Substitutions in a nanobody against an Rrf2 family protein

The target is an Rrf2 family protein from Lentisphaera.

Target sequence: MRLNLKTDYALRILLHAAKNKEKLITSTEVSERYNITQANVTQIVNALKKKGYLNVKRGRYGGGFTLSDPPEEMRIGNIIKDIEPDLDLVQCFNNERNTCPVIDSCKLAGLMYSGLNAFLEKMNEQTLADII

Starting nanobody, numbered sequentially along the chain: QVQLVESGGGLVQAGGSLRLSCAASGAIDSLLRMTWFRQAPGKEREFVAAVNLRTGILTYLPSVKGRFTISRDNAKNTVYLQMSSLKPEDTAVYYCGGIEGGYTKDAEDYDYWGQGTQVTVSS

Predicted structure:
Amino acid sequence: MRLNLKTDYALRILLHAAKNKEKLITSTEVSERYNITQANVTQIVNALKKKGYLNVKRGRYGGGFTLSDPPEEMRIGNIIKDIEPDLDLVQCFNNERNTCPVIDSCKLAGLMYSGLNAFLEKMNEQTLADII
Amino acid sequence: QVQLVESGGGLVQAGGSLRLSCAASGAIDSLLRMTWFRQAPGKEREFVAAVNLRTGILTYLPSVKGRFTISRDNAKNTVYLQMSSLKPEDTAVYYCGGIEGGYTKDAEDYDYWGQGTQVTVSS
Repeated sequence: MRLNLKTDYALRILLHAAKNKEKLITSTEVSERYNITQANVTQIVNALKKKGYLNVKRGRYGGGFTLSDPPEEMRIGNIIKDIEPDLDLVQCFNNERNTCPVIDSCKLAGLMYSGLNAFLEKMNEQTLADII
Repeated sequence: QVQLVESGGGLVQAGGSLRLSCAASGAIDSLLRMTWFRQAPGKEREFVAAVNLRTGILTYLPSVKGRFTISRDNAKNTVYLQMSSLKPEDTAVYYCGGIEGGYTKDAEDYDYWGQGTQVTVSS
């Protein structure tokens, strides 16, 4: 089992911003430091802004971004839950595309949901500040 | 343009409780944070509590944590500050601030302000 590559990049971007919370972070410095294409950095920063995790600022001498909240309050499991697109471990999790014929009594869906919650709870034992 | 209107201030004895409200209207979709500040006479505006409107993350001034609770009602576009165990040092004008931008405790960075509501805690 693996997280989406964009989720990994998003966590790296947030960790970088947490390490440097007193300055604007540029997409270029992230691209160079973490070996992520400029296009991917821009896409992920915009997604994080829309979800409320980053503020993007325009500047006279270049733009940048900062964290929206103190890293001590940003729980890793909550971030993963908000960003990772494929947390539907079985088709029964996705109500819009659910084709499971036994949706109301599916023990497999219940087990998978419990495992997902345990994973997110474990990740929520740490904040961004705890893992810089 | 965002308009912020505070209410719920008043006079209360030490140990008492008050609930402040901040109703937001106008172009509110752009707001990221709504924040309570307070200003005692002769002092600068001091950060009290904030809510990130998209993530739900709450932030408190350490001296009020456990006594004050910030919350929101999205249907009414209103943020509340439930204050309990009030002390005379909590006496101030309480302001609701709004920002489209990021994390800051600095009042100077806020784009929108209400007119304030007086809270007076008598000993």

All structures here are computed, and effects on binding are judged from those models rather than measured.

Q: What does T104->P, in the binder's CDR3, do to the starting design?

A: The variant is predicted to bind more tightly and becomes the running best. T104 has no stable contact with the target, whereas P104 rests against target P70. Proline probably helps by adding nonpolar contact and stiffening the loop.

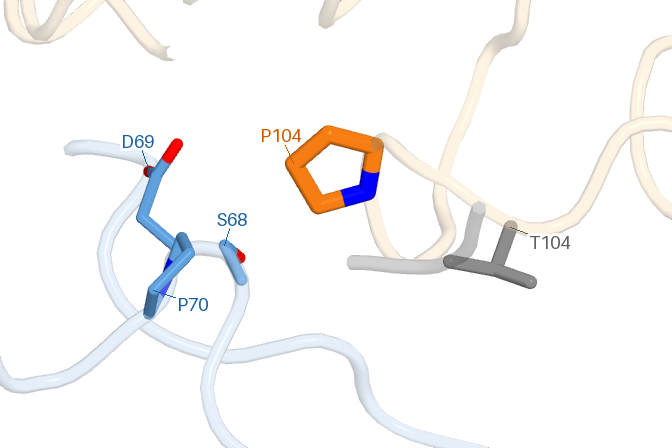
T104->P near target S68, D69 and P70, with the old side chain gray, the new one orange and target residues blue. The close-ups each come from a single predicted structure, whose polar contacts are dashed; the description keeps to bonds found in a majority of the models.

Q: How does R33->N, in CDR1, fare?

A: It comes out far behind in the prediction, so R33 stays. The arginine hydrogen-bonds to the backbone of target S68 and forms a salt bridge with target D69. The variant cannot be placed reliably, plausibly because asparagine has neither the reach nor the charge.

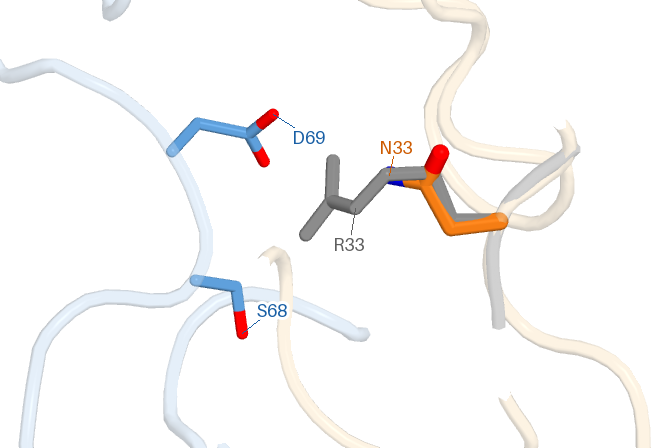
R33->N, overlaid on the earlier pose, with target S68 and D69.

Q: What follows from R54->W, in CDR2?

A: It is predicted to weaken binding greatly and is dropped. Binder R54 lies against target K51 and G52, but with tryptophan no convincing complex emerges. A broad, rigid ring may not fit where a flexible chain does.

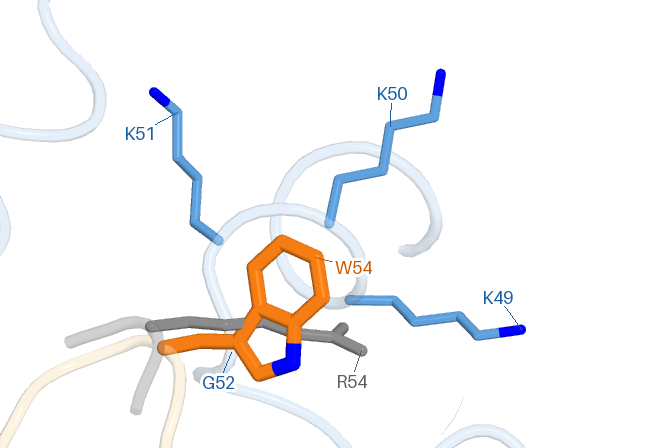
R54->W beside target K49, K50, K51 and G52.

Q: And T55->R, at the neighbouring CDR2 position?

A: This variant is predicted to bind much more weakly. Binder T55 nestles against target G52 and Y53, while arginine leaves the pose uncertain. Its length may be hard to accommodate so near the target backbone, and threonine stays.

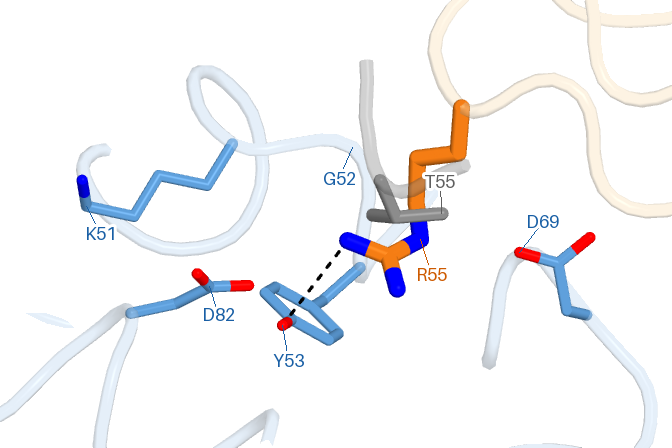
T55->R with target K51, G52 and Y53.

Q: How does T55->I compare with the running best?

A: It comes out behind in the prediction and is set aside. Isoleucine keeps the contact with target Y53 but loses G52, and the binder shifts. Binder R54 gains a hydrogen bond to the backbone of target K50, while binder Y103 trades target D69 and P70 for L24 and K57. The site may prefer a small polar group to a purely nonpolar one.

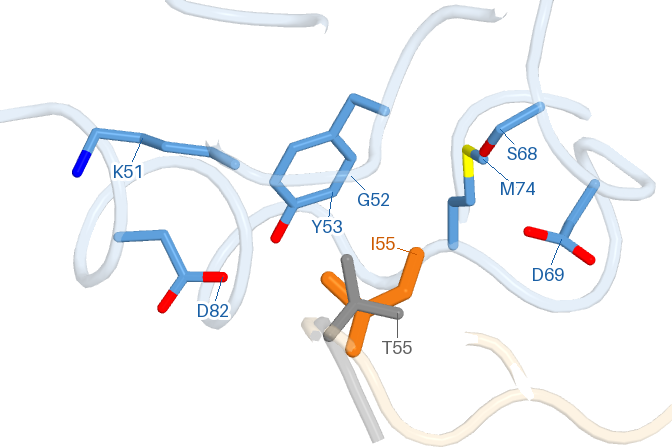
T55->I among target residues including G52, Y53 and D69.

Q: What is the effect of R54->K, in CDR2?

A: It is predicted to strengthen binding and joins P104 in the running best. Lysine touches target K51 and G52 just as arginine does, and binder L32 now also meets target G52. The slimmer side chain keeps the positive charge and may let the nearby loops settle closer.

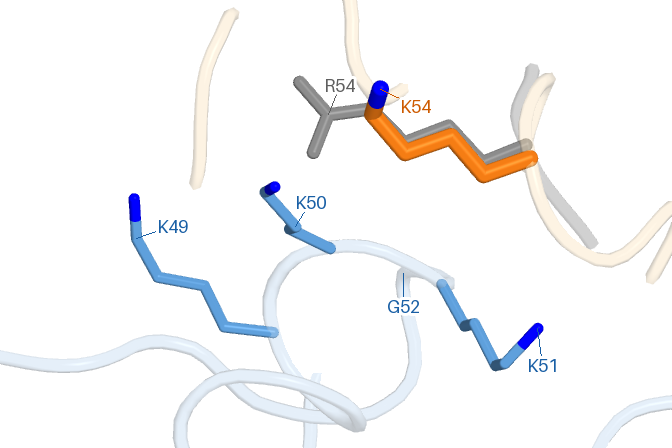
R54->K beside target K49, K50, K51 and G52.

Q: What happens with G101->N, in CDR3?

A: The variant comes out ahead in the prediction, and the substitution is carried forward. Binder G101 only grazes target N55, whereas N101 sits against it. Adding a modest side chain seems to fill space that glycine leaves empty.

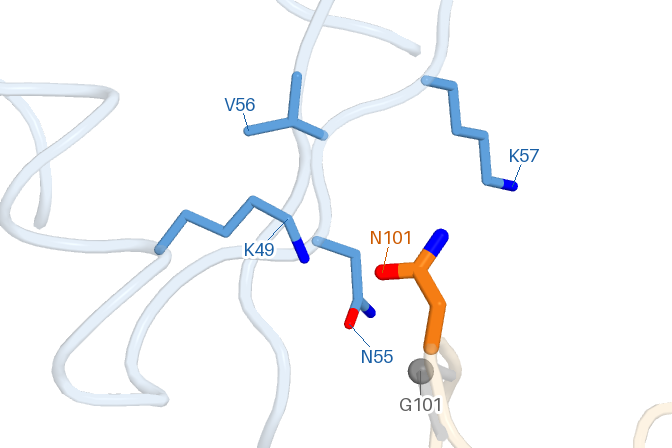
G101->N with target K49, N55, V56 and K57.

Q: How does L32->D, in CDR1, turn out?

A: It is predicted to be very harmful, so L32 remains. Leucine touches target G52, but aspartate finds no lasting partner. Binder N101 also loses target N55, although binder T59 gains contact with target P70 and the backbone of binder Y103 hydrogen-bonds to target N55. A likely cost is placing an unpaired charge where a nonpolar group fits.

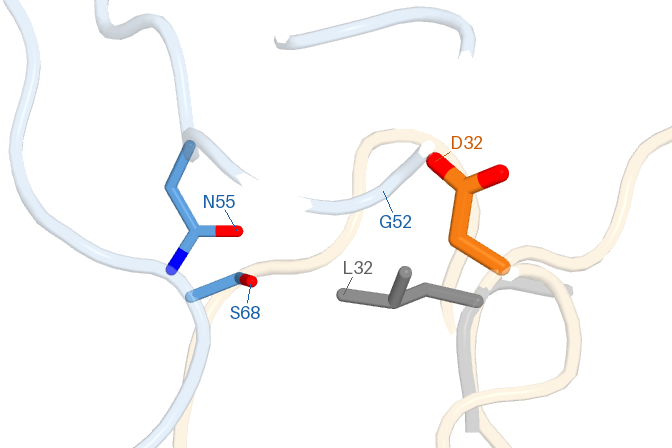
L32->D near target G52, N55 and S68.

Q: What does R33->Y do in CDR1?

A: Predicted binding is much weaker, and the variant is discarded. No dependable pose replaces the one in which R33 bonds to target S68 and D69. Tyrosine is large and can donate a hydrogen bond, but it cannot form the salt bridge, which may be what matters.

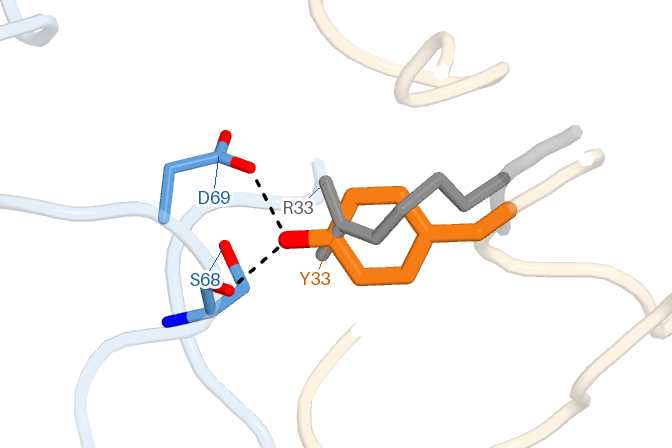
R33->Y with target S68 and D69.

Q: Where does Y103->I, in CDR3, leave the design?

A: It is predicted to bind more weakly, so tyrosine is retained. In the running best, Y103 leans on target S68, while isoleucine merely brushes target N55, L67 and S68. The flat ring probably covers this surface better than a shorter, branched side chain.

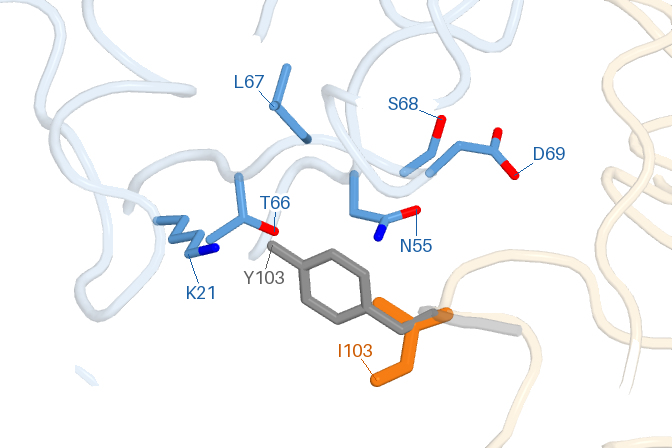
Y103->I near target N55, L67, S68 and D69.

Q: What about T55->P, in CDR2?

A: It falls far behind in the prediction and is not kept. Threonine's contacts with target G52 and Y53 give way to an unresolved pose. Proline removes both the hydroxyl and the backbone NH and restricts the backbone, so it may distort this loop.

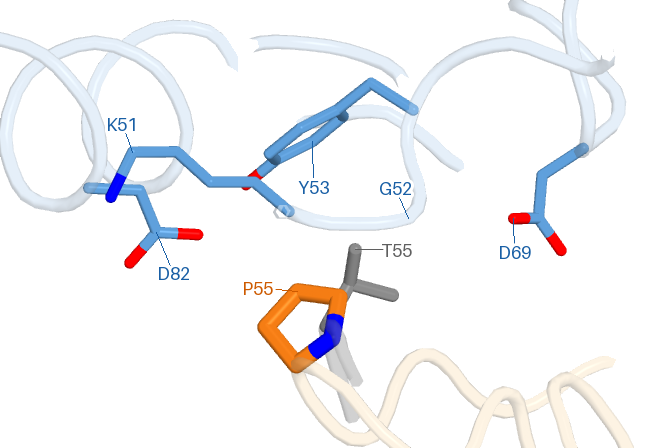
T55->P, overlaid on the earlier pose, with target K51, G52 and Y53.

Q: How does CDR1 respond to R33->M?

A: The substitution is predicted to weaken binding sharply, and R33 stays. The model finds no trustworthy arrangement for the variant. Methionine is long and flexible, but it lacks the charged tip that bonds to target S68 and D69, which suggests that shape alone is insufficient.

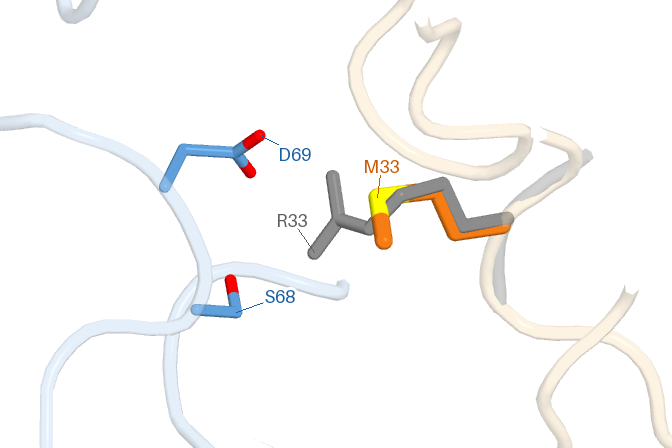
R33->M, superimposed on the earlier pose, with target S68 and D69.

Q: What comes of N52->K, in CDR2?

A: The variant is predicted to bind far more weakly and is dropped. Binder N52 hydrogen-bonds to both target D69 and the backbone of target G52. Lysine could in principle pair with D69, yet it yields no reliable complex, perhaps because it is too long for the space asparagine bridges.

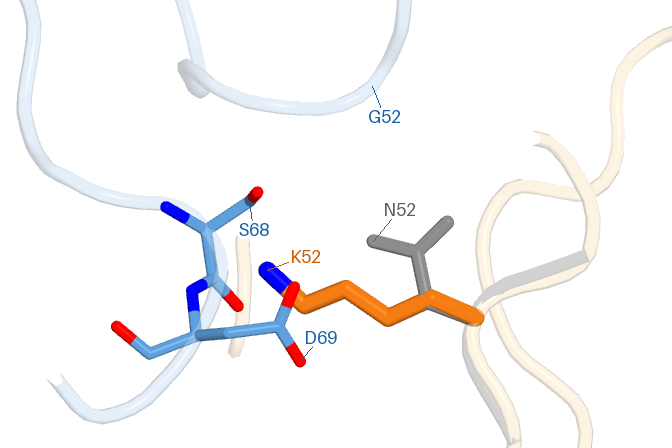
N52->K, overlaid on the earlier pose, with target G52, S68 and D69.

Q: How does T55->N, in CDR2, fare?

A: It is predicted to be helpful and enters the running best. Threonine simply rests against target G52 and Y53. The binder's new N55 keeps the Y53 contact and hydrogen-bonds to the backbone of target K51 and G52. Its short amide appears to have the reach and geometry to engage that backbone.

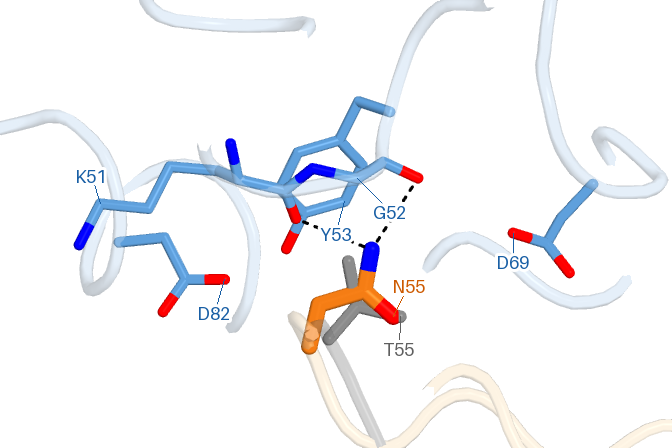
T55->N beside target K51, G52 and Y53.

Q: What is the result of R33->A, in CDR1?

A: It comes out far behind in the prediction, leaving the running best unchanged. Alanine makes no persistent contact, so the bonds to target S68 and D69 vanish, and binder P104 loses target P70. Elsewhere, binder L32 meets target S68, binder N55 hydrogen-bonds to target D69, and binder K65 forms a salt bridge with target E73. These gains apparently cannot make up for the arginine.

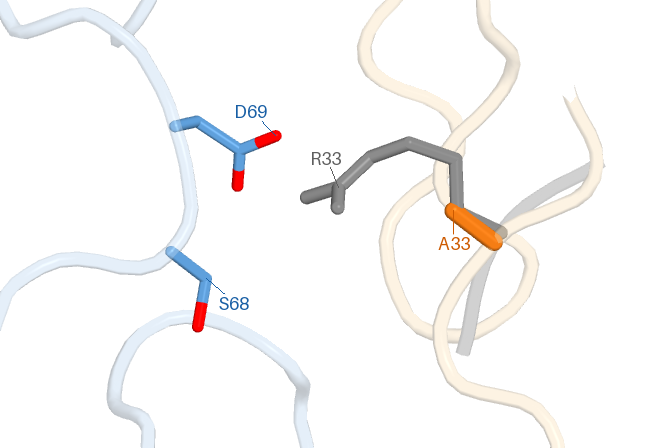
R33->A with target S68 and D69.

Q: What does N55->W do in the binder's CDR2?

A: It is predicted to be very harmful, and asparagine is kept. Binder N55 bonds to the backbone of target K51 and G52, whereas the tryptophan variant has no well-defined placement. The ring is probably too bulky to take over that role.

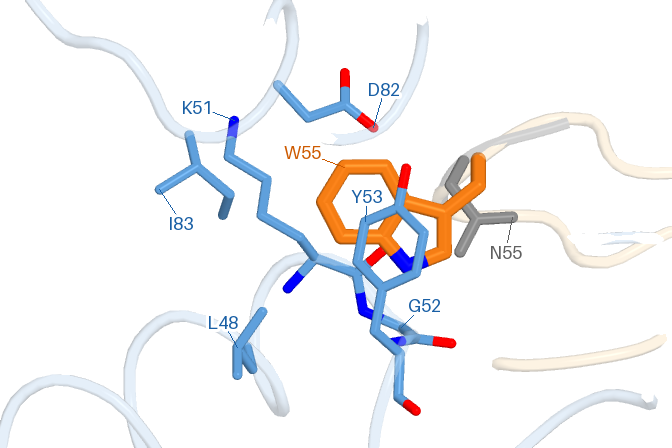
Binder N55->W, overlaid on the earlier pose, with target K51, G52 and Y53.

Q: What happens with G102->M, in CDR3?

A: It is predicted to weaken binding greatly, so glycine stays. The backbone of binder G102 hydrogen-bonds to target N55, which methionine hardly reaches. Binder L32, N101 and P104 lose their contacts with target G52, N55 and P70 respectively, while binder K65 gains a salt bridge with target E73. Glycine probably permits a close approach that a large side chain prevents.

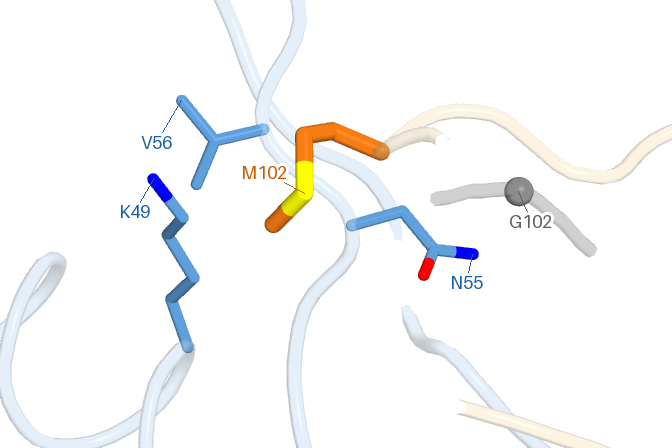
G102->M, with the old binder overlaid on the new pose, near target K49, N55 and V56.

Q: How does N55->K, in the binder's CDR2, turn out?

A: This variant is predicted to bind much more weakly and is not adopted. Asparagine hydrogen-bonds to the backbone of target K51 and G52 and touches target Y53, but with lysine no credible pose appears. Lysine can donate hydrogen bonds too, but like arginine it may be too long, or poorly suited by its charge.

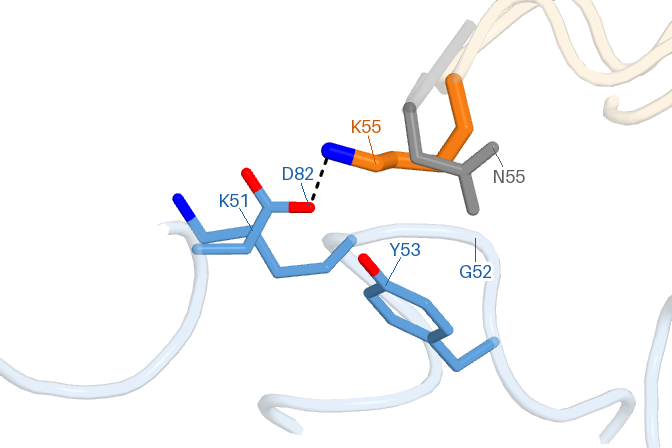
Binder N55->K with target K51, G52, Y53 and D82.

The overall best design carries R54->K/T55->N/G101->N/T104->P. It is predicted to bind far more tightly than the start, with a confidently modelled interface.

Final sequence: QVQLVESGGGLVQAGGSLRLSCAASGAIDSLLRMTWFRQAPGKEREFVAAVNLKNGILTYLPSVKGRFTISRDNAKNTVYLQMSSLKPEDTAVYYCGGIENGYPKDAEDYDYWGQGTQVTVSS

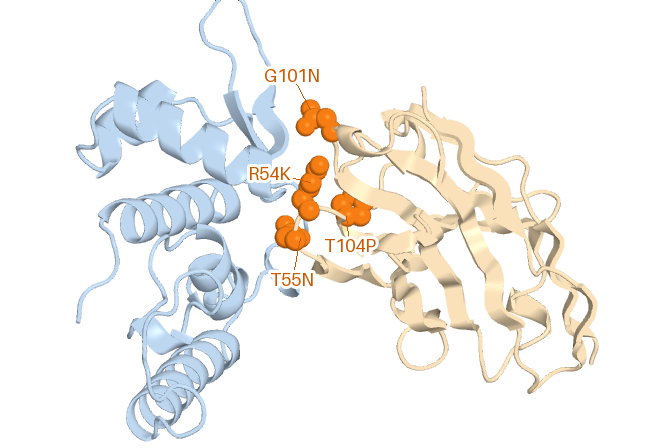
The final complex, with the target pale blue, the binder pale orange and the changed side chains as orange spheres.

The predictions favor a binder that engages two target stretches, K51 to N55 and S68 to P70. Binder R33 supplies a long, positive side chain for target D69 and the S68 backbone, and no replacement tried comes close. Short amides at binder 52 and 55 hydrogen-bond to the backbone around target G52, with lysine preferred at binder 54. Binder L32 adds nonpolar contact, as does the untested I57 against target Y53, D69, E73 and M74. In CDR3, the models favor N101 and G102 against target N55, an aromatic ring at 103 over target S68 to P70, and proline at 104 against target P70.

They disfavor removing the charge at binder 33, as well as placing aspartate at 32, lysine at 52, tryptophan at 54 or a large side chain at 102. At binder 55, they disfavor long, bulky or purely nonpolar residues, including proline.